Substitutions in a minibinder against a Clp protease N-terminal domain-containing protein

The starting design was a 66-residue minibinder that laid its first two helices against its target, a Clp protease N-terminal domain-containing protein from Actinomycetes. All structures and binding outcomes described here were predicted by computer, not measured.

Target sequence: MVDEKMNRSLQAVLSRAIDEASARRSTTVEAEHLLLALATDEGLIAAKVLADAGLTHDAIEAALDQERAESLAAAGIGPVDESRLAATPRQVRPGWGPSVKEAILRGKKPVISDGRHRPSETELLIGILQANLGTVPRMLAIAGIDRGDLIERARQA

Starting binder sequence: MSEEEFIKIAARFYVKYFPGVDIRDYVELKYPLYFGEPLPEEEKERLWREVEREVERIRERERERQ

Predicted complex (target, then binder):
Amino acid sequence: MVDEKMNRSLQAVLSRAIDEASARRSTTVEAEHLLLALATDEGLIAAKVLADAGLTHDAIEAALDQERAESLAAAGIGPVDESRLAATPRQVRPGWGPSVKEAILRGKKPVISDGRHRPSETELLIGILQANLGTVPRMLAIAGIDRGDLIERARQA
Amino acid sequence: MSEEEFIKIAARFYVKYFPGVDIRDYVELKYPLYFGEPLPEEEKERLWREVEREVERIRERERERQ
């Protein structure tokens, strides 16, 4: 039956990414929020690949915070006042940003038919990691992670 | 996967996981997830209407069980 052949964990990851974006006060869901969502579900092969590289949810958050600080400093903007952040209303569910759409396309997967091992969380992870520009590659560099090595490990998992 | 299967799967997951999300944005995200290519411009209006119709069908069935 159609329900039984769907990848429910992938759908939960996509839904959790909305929550991750909201928690970080983003107006869009971007690839880093998918990465946080993937790291959270310990039952996923993708989460194990990340954890084996030292990329737990906490580690990813720390690297993202550092990436944000470095990006602001490069633009001449000082640290953000936390009291102004606390005053910002958070009413809008974020929509899907371009980095998510691009990651899905880069991961290019057969449709869910009789070969319904796809789409998968691992292929989504590979699509995220294949970005050459943007927040994810910058935060990986900050974390000291060899992106090519991580992609290869995800492919072999 | 057929278009009919996509419509049913997308609608079921929308109701369960994404009920506050703009359905057009949702359908544009989900299409490449299953088909591996962007949703063609000429298909956008038709396809999101088909998914929306299936969402309403699912919601109607849920109300009837009350």

On the binder's first helix, F18 rested against target L14, S15, I18 and W96. On its second, L29, P32 and L33 gathered around target I104. Each candidate carried several binder substitutions and was compared with the best design so far.

The first candidate was E5W/K16N/D25E/K30H. Binder E5 had no steady partner, K16 lay near the like-charged target R8, D25 bonded to target W96 and K101, and K30 to target Q11. Predicted affinity was far lower. No reliable pose emerged, leaving the cause unclear.

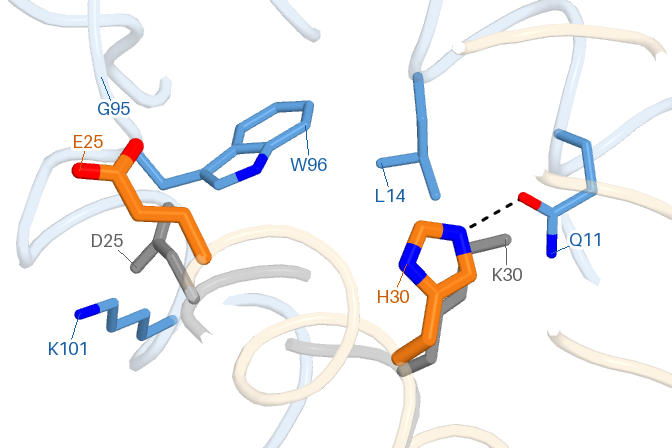
K30H and D25E near target Q11, W96 and K101, with old side chains gray, new ones orange and target residues blue. Dashes in these pictures mark polar contacts in a single prediction; some don't hold up in repeat predictions, and the text doesn't count them.

F18Y/L29V/Y34F/G36L altered both hydrophobic patches, along with Y34, which hydrogen-bonded to target Q11, and G36, which grazed target L105 and K108. The calculation strongly disfavored it and could not place the binder with confidence.

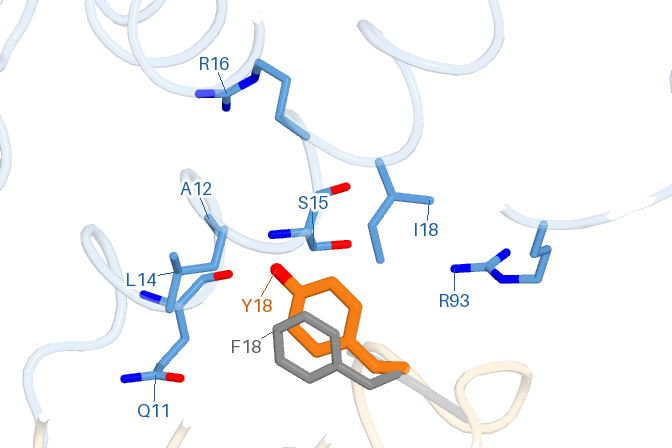
F18Y, overlaid on the earlier pose, near target L14, S15 and I18.

In R12F/L29P/K30A/E37N, the old R12 and E37 had only brushed the target, while L29 lay on target W96 and I104 and K30 bonded to target Q11. The set was predicted to diminish binding sharply. The pose was uncertain, perhaps because proline, lacking a backbone amide hydrogen, disrupted the second helix.

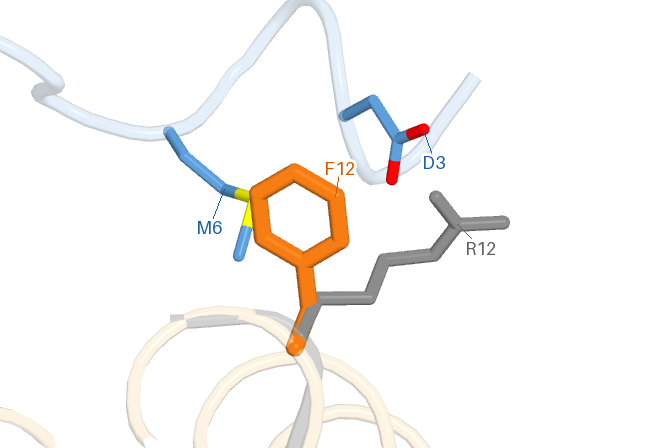
R12F, overlaid on the earlier pose, beside target D3 and M6.

Still working from the start, P19D/D25N/Y26T/P32L replaced the unengaged P19 and Y26, the salt bridge from D25 to target K101, and P32 on target I104 and L105. The modelled interface improved, and all four were carried forward. L32 additionally reached target K101, N25 and T26 hydrogen-bonded to target W96, and binder D19 and V21 engaged target R93. Leucine may have offered both more nonpolar surface and a steadier helix.

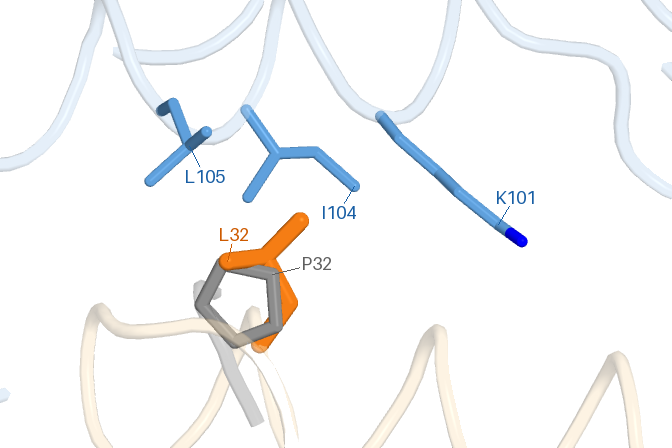
P32L against target K101, I104 and L105.

Next came F18Q/K30L/F35M. F18 had occupied the patch around target I18 and W96, K30 had bonded to target Q11, and F35 had no lasting contact. Predicted affinity was higher, making this the best design so far. In a shifted pose, Q18 hydrogen-bonded to target W96 and the backbone of target P94, while binder F13 moved onto target L14, I18 and W96. L30 and M35 made little or no contact. The likely benefit was adding polar bonds while another ring took over the packing.

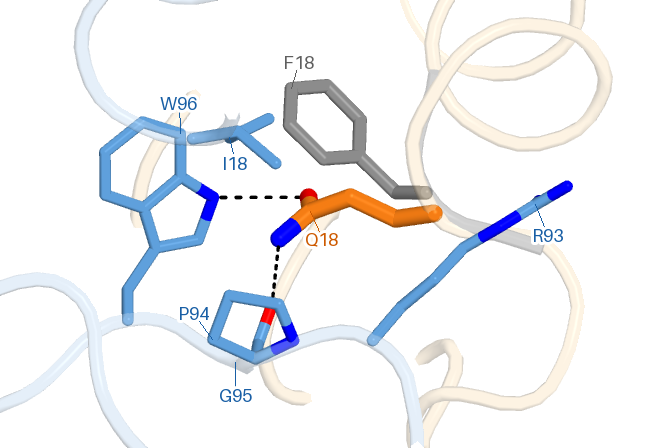
F18Q near target I18, P94 and W96, with the old binder overlaid on the new pose.

M1F/Q18V/E37Y changed that glutamine, plus M1 and E37, which skimmed target R118 and K108 respectively. The modelled interface deteriorated greatly. V18 kept only target I18, and binder F13 left target I18 and W96 as the pose moved. Valine's inability to form side-chain hydrogen bonds may have contributed.

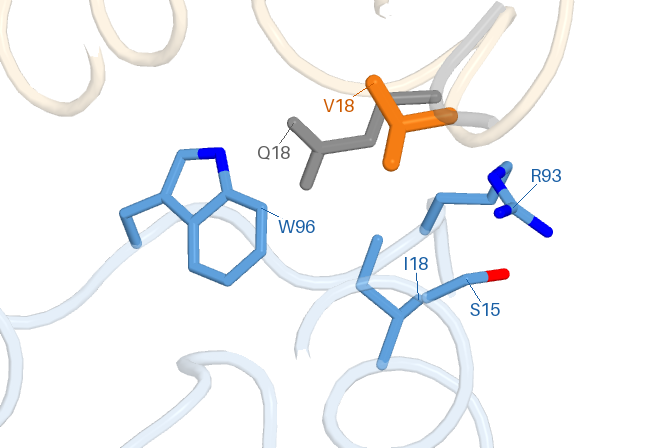
Q18V near target I18, R93 and W96, with the old binder overlaid on the new pose.

I9H/F13G/Y34T replaced the lightly engaged I9, F13 in its hydrophobic patch, and Y34, by then on target N7, L10 and R118. Predicted affinity fell steeply. All three new residues scarcely reached the target, suggesting that smaller residues could not fill the space left by the rings.

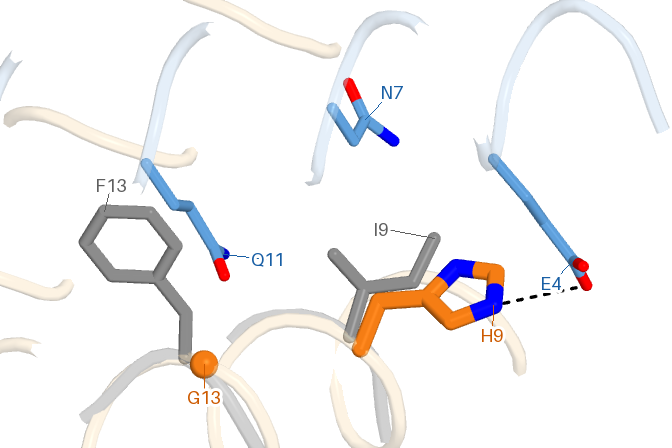
F13G and I9H near target N7 and Q11, with the old binder overlaid on the new pose.

F13N/N25D/L29I/Y34Q exchanged the same rings, along with N25 and L29, both on target W96. It was heavily disfavored by the calculation. The binder shifted, N13 bonded to target Q11, and Q34 made only glancing contact. I29 stayed well packed, so lost aromatic surface was a plausible cause.

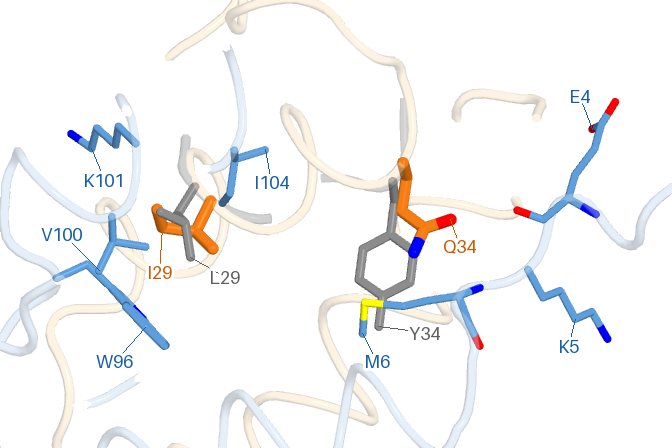
L29I and Y34Q with target K5, M6, W96 and I104.

Before Q18E/V21W/T26Y, Q18 bonded to target P94 and W96, V21 lay on target R93 and G95, and T26 grazed target W96. Predicted affinity was much lower afterward. E18 formed a salt bridge with target R93 instead, and binder F13 lost target I18 and W96. The charge pair apparently could not replace the earlier arrangement.

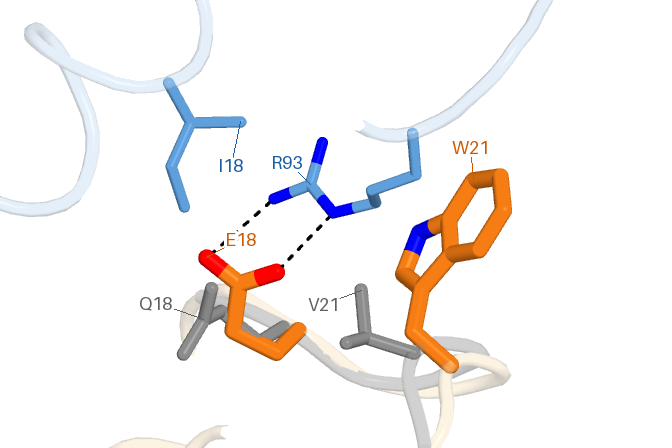
Q18E and V21W near target I18 and R93, with the old binder overlaid on the new pose.

M1E/F13N/Y17K/L29F involved the peripheral M1, Y17 on target S15, and F13 and L29 on target W96. These substitutions were predicted to diminish binding greatly. K17 gained a salt bridge to target D19 and F29 packed broadly, but N13 had no steady contact. Losing F13 probably outweighed the gains.

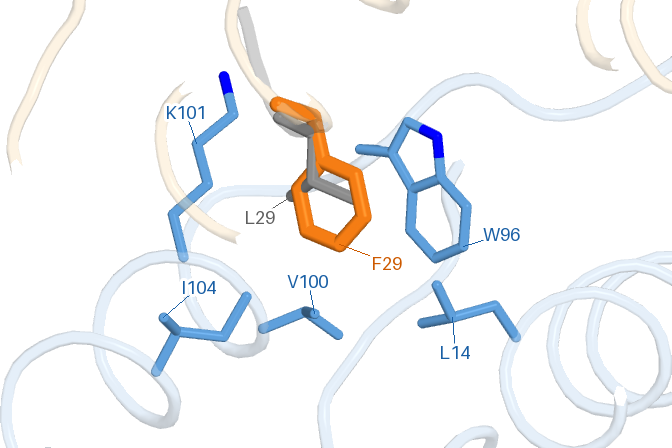
L29F among target L14, W96, V100 and I104.

Q18N/V21I/L29V/E37A shortened Q18 and L29, both partners of target W96, enlarged V21 beside target R93, and trimmed the marginal E37. The modelled interface deteriorated markedly. N18 bonded to target R93 rather than P94 and W96, and V29 lost target I104, suggesting that reach mattered.

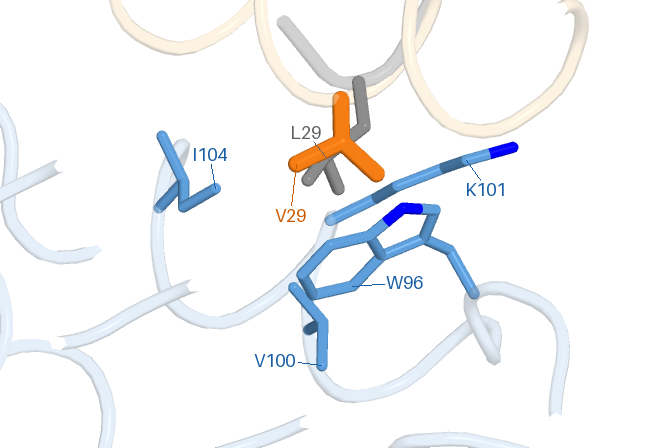
L29V beside target W96, K101 and I104.

In I9M/Y17K/E28D/Y34F, the old I9 had grazed target N7 and Q11, Y17 lay on target S15, E28 had no steady partner, and Y34 hydrogen-bonded to target N7. The combination was predicted to boost binding and was kept. M9 packed against target Q11, F34 against target N7, L10, Q11 and L14, and K17 bonded to target S15 and D19. Y17K and Y34F had each appeared in a disfavored candidate, so any benefit probably depended on the surrounding residues.

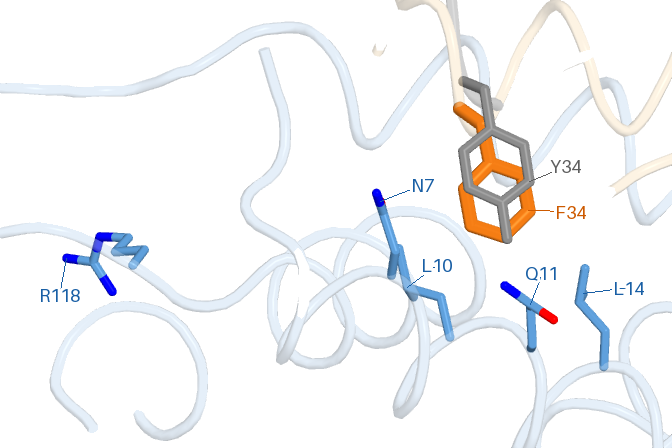
Y34F among target N7, L10, Q11 and L14.

Q18N/N25S/L32A/E37N shortened Q18 and N25, both bonded to target W96, L32 on target I104, L105 and K108, and the marginal E37. Predicted affinity was lower, though the drop was not severe. None of the replacements kept a firm contact, presumably because they could not span the gap.

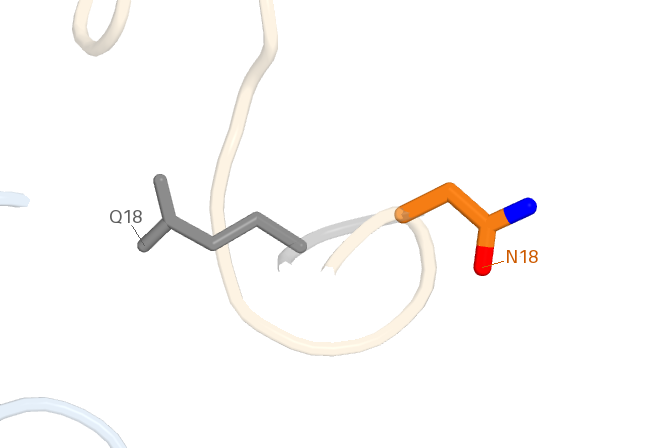
Q18N, with the old binder overlaid on the new pose and no target residue near enough to draw.

F13Y/K17Y/L32P/F34L changed both rings on target L14, the salt bridge to target D19, and the leucine on target I104. The calculation strongly disfavored it. In a shifted pose, Y13 and L34 met target M6 and P32 kept only target L105, suggesting a poorer fit to the hydrophobic surface.

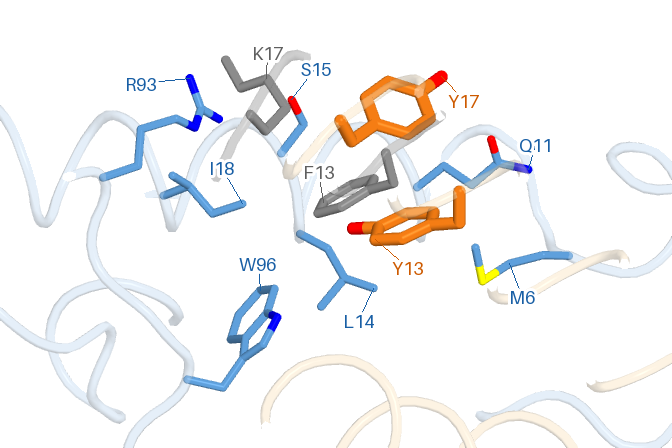
F13Y and K17Y with target M6, S15, R93 and W96.

F13W/N25W/L33Y/E37T enlarged F13 and N25 at target W96 and L33 on target L14 and I104, and altered the marginal E37. Predicted affinity dropped a long way. Crowding was a possible reason, but there was no trustworthy pose to confirm it.

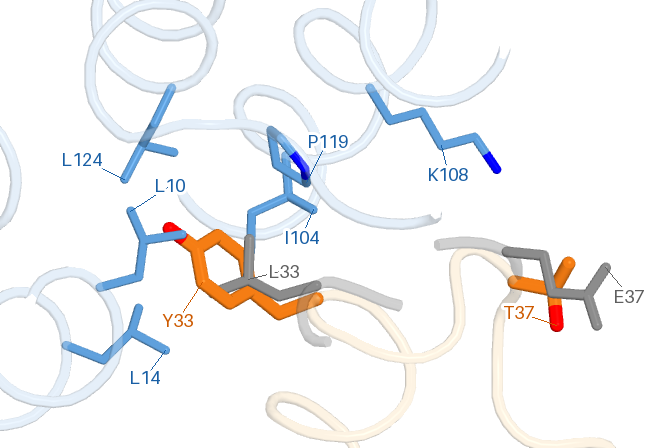
L33Y and E37T near target L14, I104 and K108.

Before M9T/Y14N/V21M/L29M, M9 touched target Q11, V21 touched target R93, and L29 lay on target W96, V100, K101 and I104, while binder Y14 had no steady target contact. The modelled interface deteriorated severely. T9 loosened, yet both new methionines packed, so the contacts did not explain so large a loss. Y14 may have supported the binder's own fold.

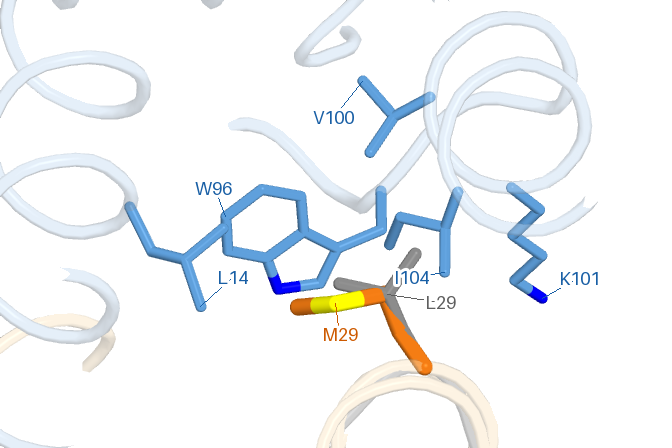
L29M among target L14, W96, K101 and I104.

F13L/K16E/Q18Y/P38V replaced F13 and Q18, which shared target I18 and W96, and the lightly engaged K16 and P38. Predicted affinity was far lower. As the pose shifted, Y18 took over the hydrophobic patch, L13 barely met the target, and binder K17 lost its bonds to target S15 and D19. A ring at binder position 18 may have been incompatible with the previous alignment.

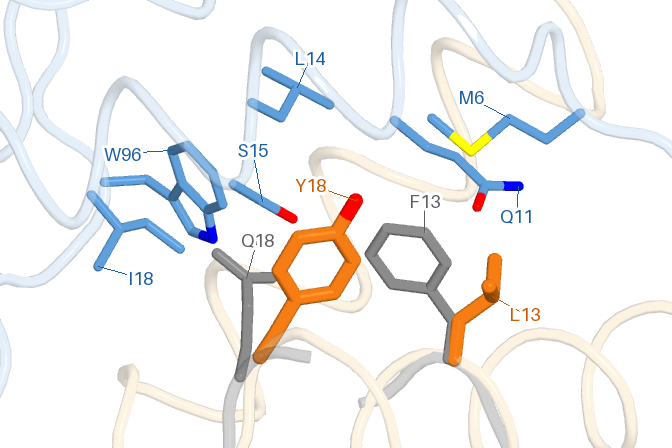
Q18Y and F13L near target L14, I18 and W96, with the old binder overlaid on the new pose.

The best design overall combined P19D/D25N/Y26T/P32L, F18Q/K30L/F35M and I9M/Y17K/E28D/Y34F. The calculation greatly favored it over the start and modelled its interface with confidence.

Final binder sequence: MSEEEFIKMAARFYVKKQDGVDIRNTVDLLYLLFMGEPLPEEEKERLWREVEREVERIRERERERQ

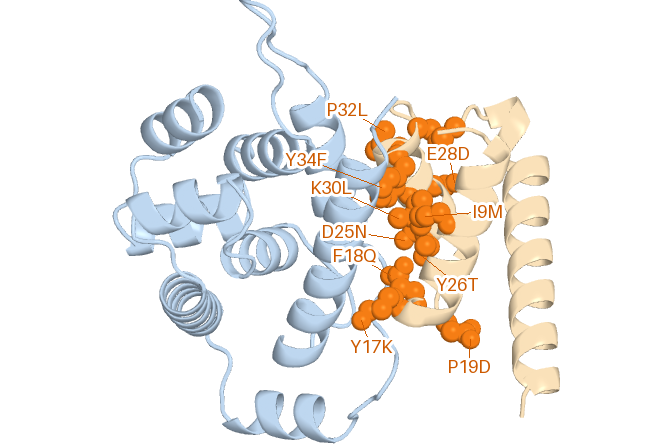
The final complex, with the target pale blue, the binder pale orange and side chains differing from the start as orange spheres.

The predictions favored hydrophobic cover for target L14, I18, W96 and I104, supplied by phenylalanine at binder positions 13 and 34 and leucine at 29, 32 and 33. Around this core, they favored binder Q18 bonding to target P94 and W96, N25 bonding to the backbone of target W96, and a positive K17 facing target D19. Binder M9, V21 and T26 added packing, and G36 a backbone hydrogen bond to target K108.

No substitution was tested alone, so these individual roles remained inferences. The changes to avoid, as far as the predictions went, were replacing binder F13 or L29, exchanging Q18 for a shorter, acidic or aromatic residue, shrinking the side chains at 32 or 34, and putting proline into the second helix.